The target was the bacterial ribonuclease VapC: MTSNADRWACDTSVAIAALDPNHEAHLVCRRALVELRPALAGHAVFETYSVLTRLPVPLRLSAGQAESVLAMAFPDECWLDTIGTRDLRERLARLDIVGGSVYDALVGHAAATNHRALLTRDRRAERTYRSLDVEYRFLD

The starting design was a 76-residue minibinder: HIMTREEVIRLAARKFKKEAIAAGGTKEAQKALLEIDALFTLFRYKNNNPGFKEPVDPDEADVKAIKKIVDEFLAE

The predicted pose of the binder on its target:
Amino acid sequence: MTSNADRWACDTSVAIAALDPNHEAHLVCRRALVELRPALAGHAVFETYSVLTRLPVPLRLSAGQAESVLAMAFPDECWLDTIGTRDLRERLARLDIVGGSVYDALVGHAAATNHRALLTRDRRAERTYRSLDVEYRFLD
Amino acid sequence: HIMTREEVIRLAARKFKKEAIAAGGTKEAQKALLEIDALFTLFRYKNNNPGFKEPVDPDEADVKAIKKIVDEFLAE
């Protein structure tokens, strides 16, 4: 009883919202987390860790605490392999994806090459996801 | 008074139970929501209470305690 059509990933915007009880989108993102079981996509793994350890005190997590939260909340991750990484690097140049958008591309391409639709709340990243033909859903 | 690990987890479960049930879904989904809430609550308590004697960094013991206590709480 499995359907590959139901395979999901998420980016940092969804992960942080699902983990922060004070986030305006907390309920919708945490519900998606448990119902859709999204993999945390590529660079978003490290970006989420970084955000958790940089929150203002008293919200800031230690390194060990951030690792424990990620392990509990996101048992699945999806990553580019060496071939996918080189493909993306060449596509970045062809599509003129530069600066900070490169990190959105890493996330989106990891989801796409793992055949997962991407959950996001990041309006800025949508242009990059569309440029790379990433299937994504914005969580409202 | 500085609460124990178990006391903090049970307080979190009680505080967030209504929200977890209101989210709907399966018992497994409700459990997952409470486990995440309990873990964050435990970490915030540890960080705000330097007298807390149990390990600061969550390890297998914190996660194991959360899973056990949340299971017990939802079975009630």
């Amino acid at each position: 009883m499995t359907s590959n059509a139901d395979r999901w990933a998420c980016d940092t915007s969804v992960a942080i919202a699902a983990l922060d009880p004070n986030h305006e989108a907390h309920l919708v993102c945490r519900r998606a987390l448990v119902e859709l079981r999204p993999a945390l996509a590529g660079h978003a793994v490290f970006e989420t860790y970084s955000v958790l350890t940089r929150l203002p005190v008293p919200l800031r997590l230690s390194a060990g605490q951030a690792e424990s939260v990620l392990a509990m909340a996101f048992p699945d991750e999806c990553w580019l392999d060496t071939i996918g990484t080189r493909d993306l690097r060449e596509r970045l140049a062809r599509l003129d994806i530069v600066g900070g958008s490169v990190y959105d591309a890493l996330v989106g391409h990891a989801a796409a090459t793992n055949h997962r639709a991407l959950l996001t709340r990041d309006r800025r990243a949508e242009r990059t996801y569309r440029s790379l033909d990433v299937e994504y859903r914005f969580l409202d | 008074h500085i609460m124990t690990r178990e006391e903090v987890i049970r307080l979190a479960a009680r505080k967030f139970k209504k929200e977890a049930i209101a989210a709907g879904g399966t018992k497994e989904a409700q459990k997952a929501l409470l486990e995440i809430d309990a873990l964050f609550t435990l970490f915030r308590y540890k960080n705000n209470n330097p007298g807390f004697k149990e390990p600061v960094d969550p390890d297998e013991a914190d996660v194991k305690a959360i899973k056990k206590i949340v299971d017990e709480f939802l079975a009630e």

The site on VapC combined nonpolar side chains, including Leu19, Val34, Val69 and Met72, with polar ones such as Arg30 and Gln65. The binder lay across it mainly through its second helix. All structures and binding changes described here came from computation, not from experiment. Each candidate was made from the template, meaning the best design up to that point.

## Candidate 1

Swapping the binder's Asp37 to Glu and Pro58 to Ile decreased predicted affinity. Asp37, in the second helix, had formed a salt bridge with target Arg30, while Pro58 sat in a loop without lasting target contact. The candidate could not be placed reliably on VapC, and neither swap could be blamed alone.

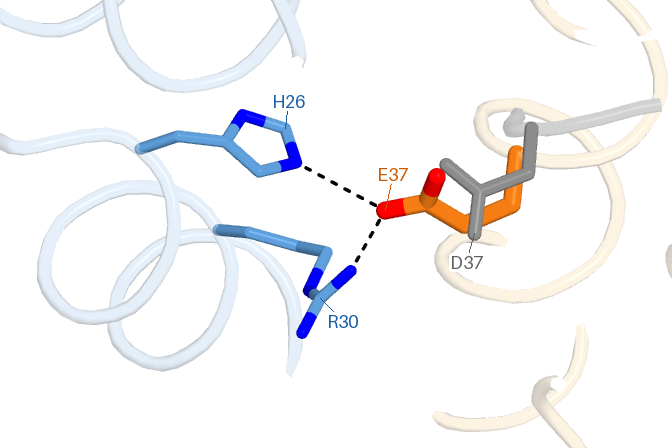
Binder Asp37 to Glu beside target His26 and Arg30, with the old side chain gray, the new one orange and target residues blue. Dashes in these pictures mark polar contacts in a single prediction; the text counts only contacts that most of the models share.

## Candidate 2

Pro58 to Asp was predicted to be harmless, and the template stayed. Neither loop residue held on to the target. Elsewhere, binder Leu39 gained contact with target Ser68, while contacts with target Leu19, Arg31 and Leu61 dropped away at no evident net cost.

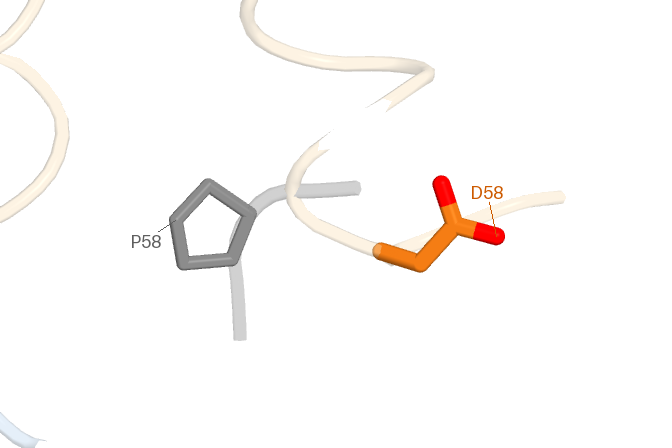
Binder Pro58 to Asp, with the old binder overlaid on the new pose.

## Candidate 3

Ala29 to Asp left predicted affinity about level and was not kept. This second-helix position still rested against target Val34 and added a salt bridge to target Arg37. Possibly the cost of drawing a charge out of water cancelled the attraction.

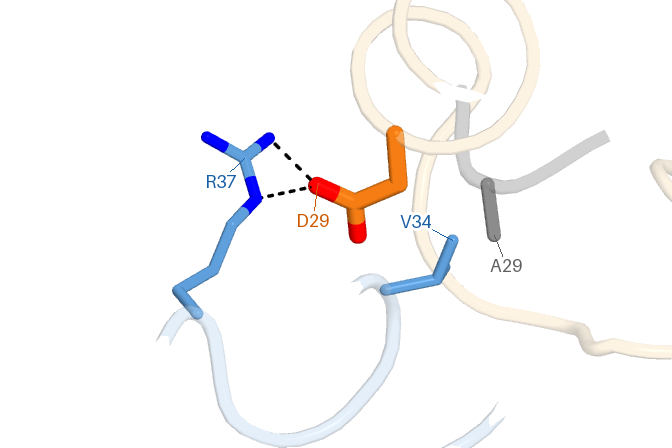
Binder Ala29 to Asp with target Val34 and Arg37.

## Candidate 4

Together, Glu35 to Trp and Asp57 to Leu were predicted to be harmful. The binder's Glu35, in the second helix, had only grazed target Met72, and its loop residue Asp57 had no regular partner on VapC. With both acids turned hydrophobic, no dependable binding arrangement emerged, and the old contacts did not explain why.

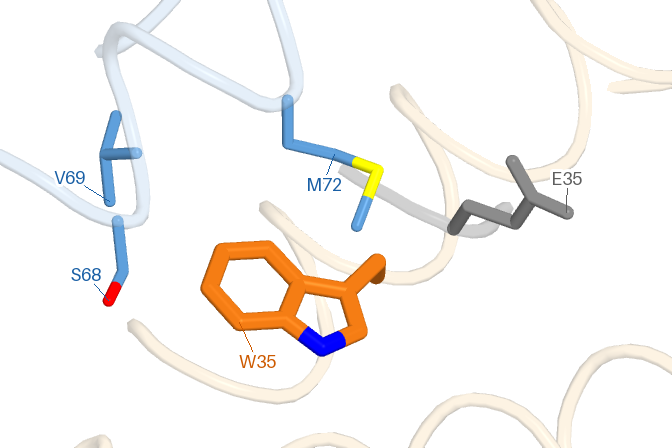
Binder Glu35 to Trp near target Ser68, Val69 and Met72.

## Candidate 5

The loop swaps Val56 to His and Pro58 to Asn made little difference to predicted affinity and were left behind. Neither position engaged the target before or after. Binder Ile36 and Leu39 picked up packing against target Met72 and Ser68, respectively, while binder Ala23 lost its backbone hydrogen bond to target Arg31.

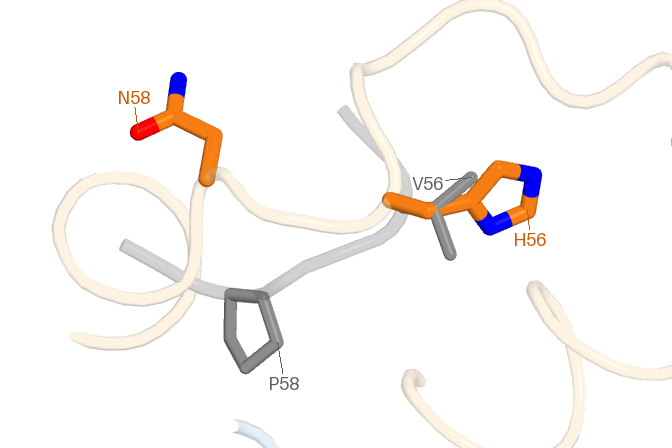
Binder Val56 to His and Pro58 to Asn, with the old binder superimposed on the new pose.

## Candidate 6

Predicted affinity decreased with Arg44 to Trp and Pro58 to Leu. Arg44, in the binder's second helix, had leaned on target Leu59, whereas Pro58 had no stable contact. A broad, rigid ring may have fitted poorly where flexible arginine had been, but the candidate's placement was uncertain and the loop swap could also have mattered.

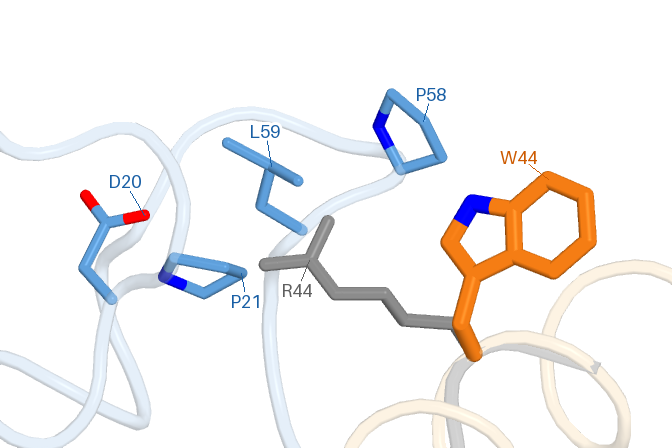
Binder Arg44 to Trp, overlaid on the earlier pose, with target Asp20, Pro21, Pro58 and Leu59.

## Candidate 7

Pro58 to Arg was predicted to be neutral, so the template stood. Arginine, like proline, found no lasting partner on VapC. This loop position had now accepted either charge, which suggested that charge mattered little there.

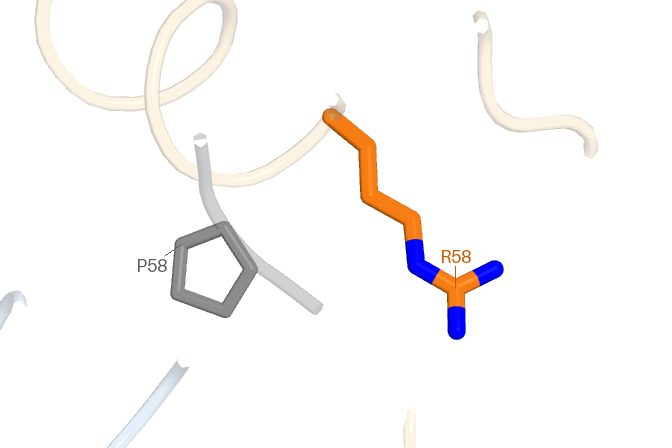
Binder Pro58 to Arg, with the old binder set onto the new pose.

## Candidate 8

Gly25 to Arg decreased predicted affinity. The glycine, in the loop between the binder's first two helices, had made no persistent target contact, and the variant gave no trustworthy complex. A positive charge may have been unwelcome near target Arg30 and Arg31, though no contact established this.

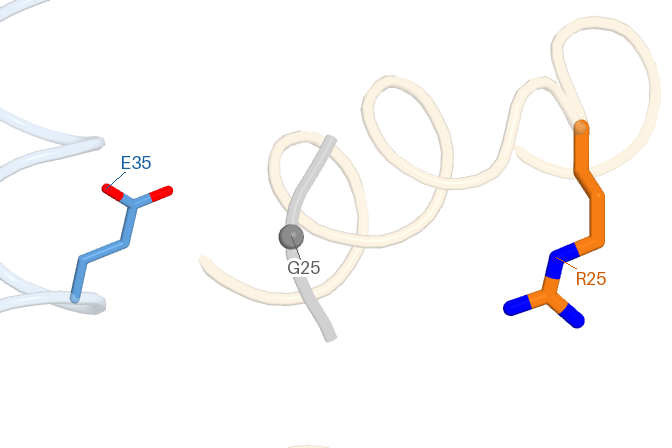
Binder Gly25 to Arg, placed on the earlier pose, near target Glu35.

## Candidate 9

Leu34 to Asp was predicted to be harmful. The binder's Leu34 had no consistent contact with VapC, so lost packing on the target did not explain why the variant lacked a clear pose. Aspartate is a poor helix former and may have unsettled the second helix.

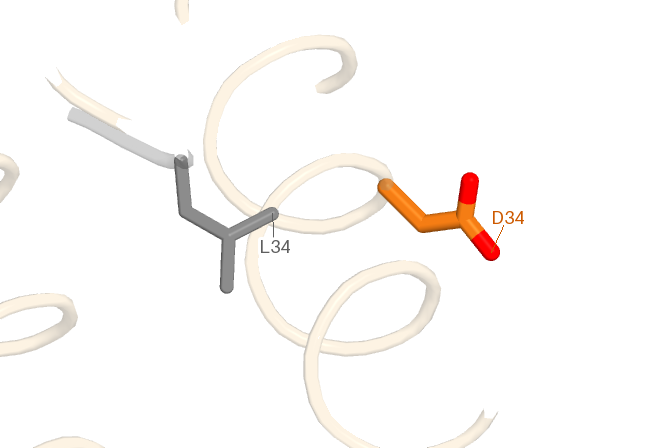
Binder Leu34 to Asp, superimposed on the earlier pose.

## Candidate 10

Gly25 to Met increased predicted affinity greatly. Where glycine had offered no side chain, methionine reached from the loop to lie against target Arg31 and Val34, and binder Leu39 also gained contact with target Ser68. A flexible, uncharged chain probably suited the valine and the hydrocarbon stem of Arg31, without the repulsion an arginine could bring. This candidate became the template.

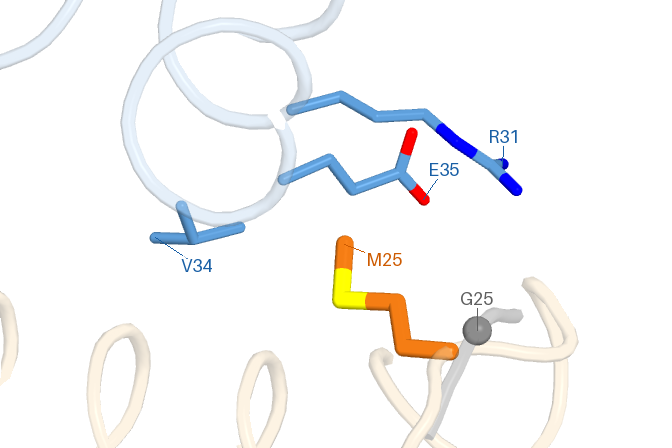
Binder Gly25 to Met with target Arg31, Val34 and Glu35.

## Candidate 11

With Ile2 to Lys and Ala29 to Asp, predicted affinity decreased sharply. Position 2, at the binder's start, stayed off the target. Asp29 again touched target Val34 and paired with Arg37, but now also pressed close to the target's negatively charged Glu35. Repulsion was a plausible cause, although Asp29 had been harmless on the earlier template and Lys2 could not be ruled out.

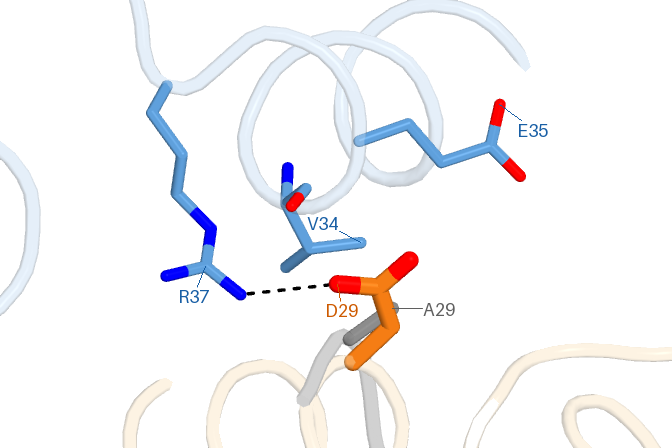
Binder Ala29 to Asp among target Val34, Glu35 and Arg37.

## Candidate 12

Asn48 to Trp with Lys67 to Phe was predicted to be very harmful. Asn48, in the binder's second helix, had touched the target's Pro58, and Lys67, in the third, had touched target Met72. Either aromatic ring might have crowded the interface, but without a reliable pose this remained a guess.

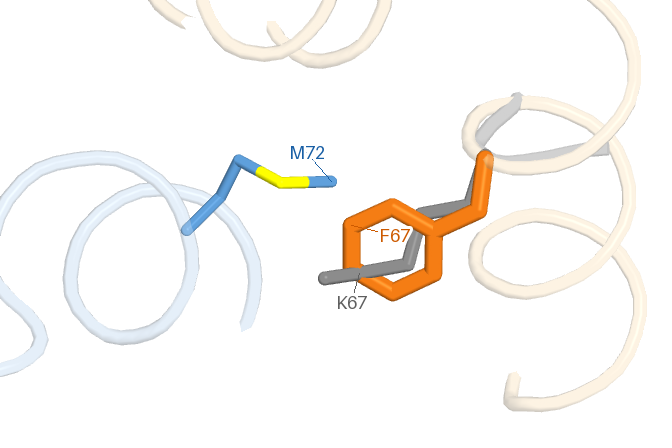
Binder Lys67 to Phe, overlaid on the earlier pose, beside target Met72.

## Candidate 13

Phe40 to Leu was predicted to be helpful. In the template, this second-helix phenylalanine had rested on target Pro21 and Leu61; leucine settled against target Leu19 and Val69 instead. The smaller, branched side chain apparently fitted this hydrophobic patch better than the flat ring. Leu40 joined Met25 in the template.

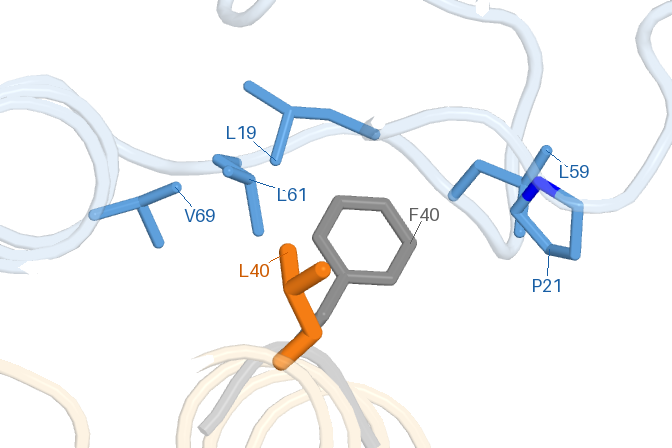
Binder Phe40 to Leu amid target Leu19, Pro21, Leu59, Leu61 and Val69.

## Candidate 14

Predicted affinity held steady with Ile66 to Val, which was not adopted. Both side chains merely brushed target Met72 from the third helix, so the missing carbon probably mattered little. Binder Asp59 and Lys67 gained contacts with target Gly64 and Met72, while binder Val56 and Pro58 lost contacts around target Gly64 and Gln65.

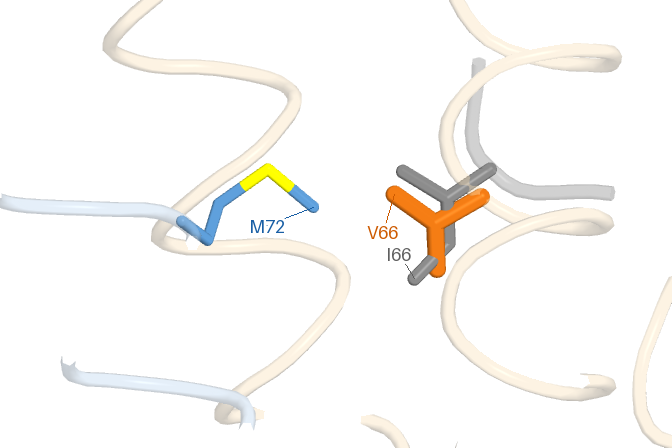
Binder Ile66 to Val next to target Met72.

## Candidate 15

Asp37 to Asn and Asn47 to His brought a large decrease in predicted affinity. Both altered polar contacts of the binder's second helix: Asp37 had paired with target Arg30, and Asn47 had hydrogen-bonded to target Gln65 and the Arg60 backbone. Asparagine lacks aspartate's charge, and histidine positions its hydrogen-bonding atoms differently from asparagine. Either change could explain why no convincing complex formed.

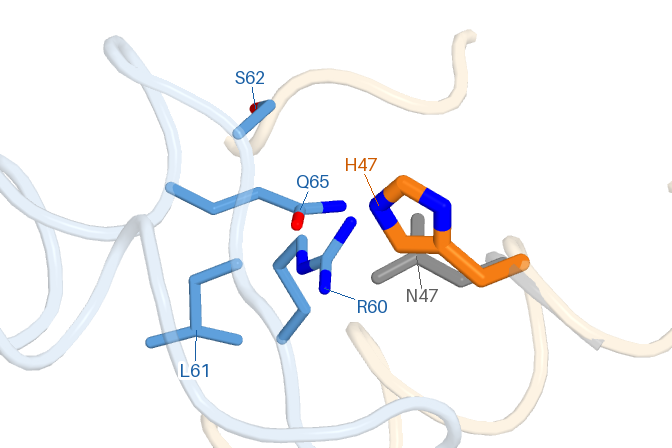
Binder Asn47 to His, set on the earlier pose, with target Arg60, Leu61, Ser62 and Gln65.

## Candidate 16

The pair Ala32 to Leu and Phe43 to Glu was predicted to be strongly harmful. Within the second helix, position 32 kept its contacts with target Val34 and Arg37. Phe43 had covered target Gln65, Ser68 and Val69, but glutamate retained only Gln65, adding a hydrogen bond to it. Binder Val56 and Pro58 also lost contacts. Lost nonpolar packing at 43 seemed the likelier cause, though neither swap was tested alone.

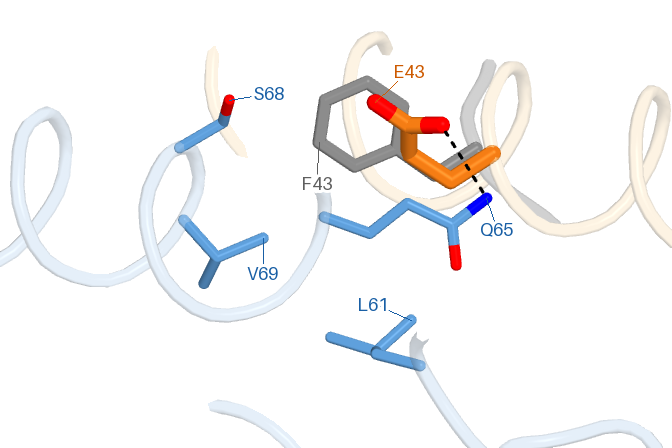
Binder Phe43 to Glu with target Leu61, Gln65, Ser68 and Val69.

## Candidate 17

Predicted affinity increased with Phe16 to Ala and Pro58 to Ser, and both entered the template. Phe16, in the first helix, had skimmed target Arg30, and the binder's Pro58 had by then come to rest on target Gly64, Gln65 and Ser68. Neither replacement kept those contacts. Target Met72 traded binder Ile36 for Val63, and binder Val56 lost its backbone hydrogen bond to target Gln65. These changes, mostly losses, did not explain the gain.

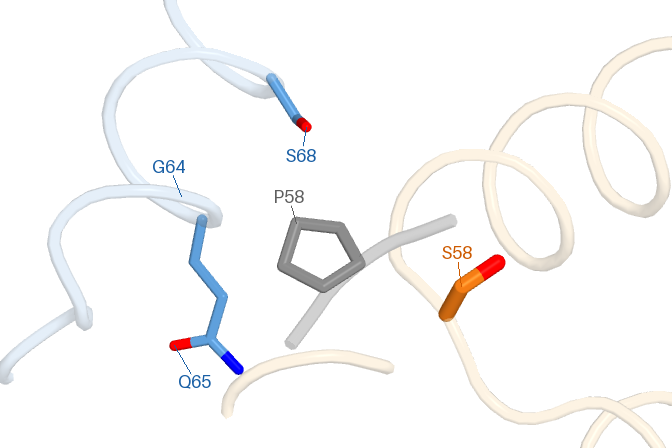
Binder Pro58 to Ser near target Gly64, Gln65 and Ser68.

## Candidate 18

Asn48 to Met was predicted to be harmless but was not retained. Methionine preserved this second-helix position's packing on the target's Pro58 while giving up the hydrogen bond to its backbone. Binder Arg44 also came to touch that proline and lost hydrogen bonds to the backbone of target Leu19 and Leu59. Added packing may have offset the polar losses.

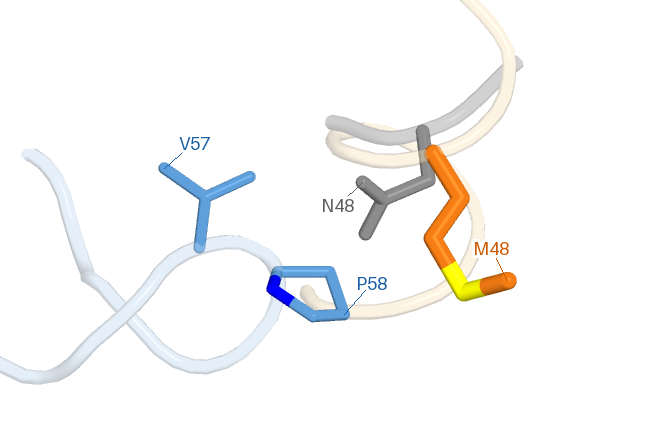
Binder Asn48 to Met beside target Val57 and Pro58.

## The resulting design

The best design overall was candidate 17: HIMTREEVIRLAARKAKKEAIAAGMTKEAQKALLEIDALLTLFRYKNNNPGFKEPVDSDEADVKAIKKIVDEFLAE

It carried Phe16 to Ala, Gly25 to Met, Phe40 to Leu and Pro58 to Ser. Its predicted affinity was far above that of the start, and its interface was modelled with confidence.

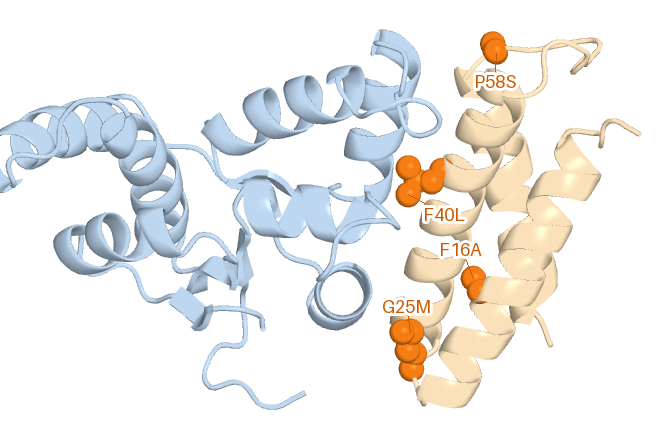
The final complex, with VapC pale blue, the binder pale orange and side chains that differ from the start as orange spheres.

The predictions favored a binder with a well-fitted nonpolar face. Methionine at 25 joined Ala29, Ala32 and Leu33 around target Val34. Leucine was preferred to phenylalanine at 40, against target Leu19 and Val69, while binder Leu39, Phe43 and Val63 covered the target helix from Gln65 to Met72. The favored designs also kept their polar anchors: an acid at 37 for target Arg30, arginine at 44 for the backbone of target Leu19 and Leu59, and an amide at 47 for target Gln65 and the Arg60 backbone. Binder positions 48, 58 and 66 allowed some variation.

The predictions disfavored arginine at binder position 25 and aspartate at 34. Less directly, because the swaps came in pairs, they argued against an acid in place of Phe43 or close to target Glu35, against disturbing the polar anchors, and against adding bulky aromatic rings at binder positions 35, 44, 48 and 67.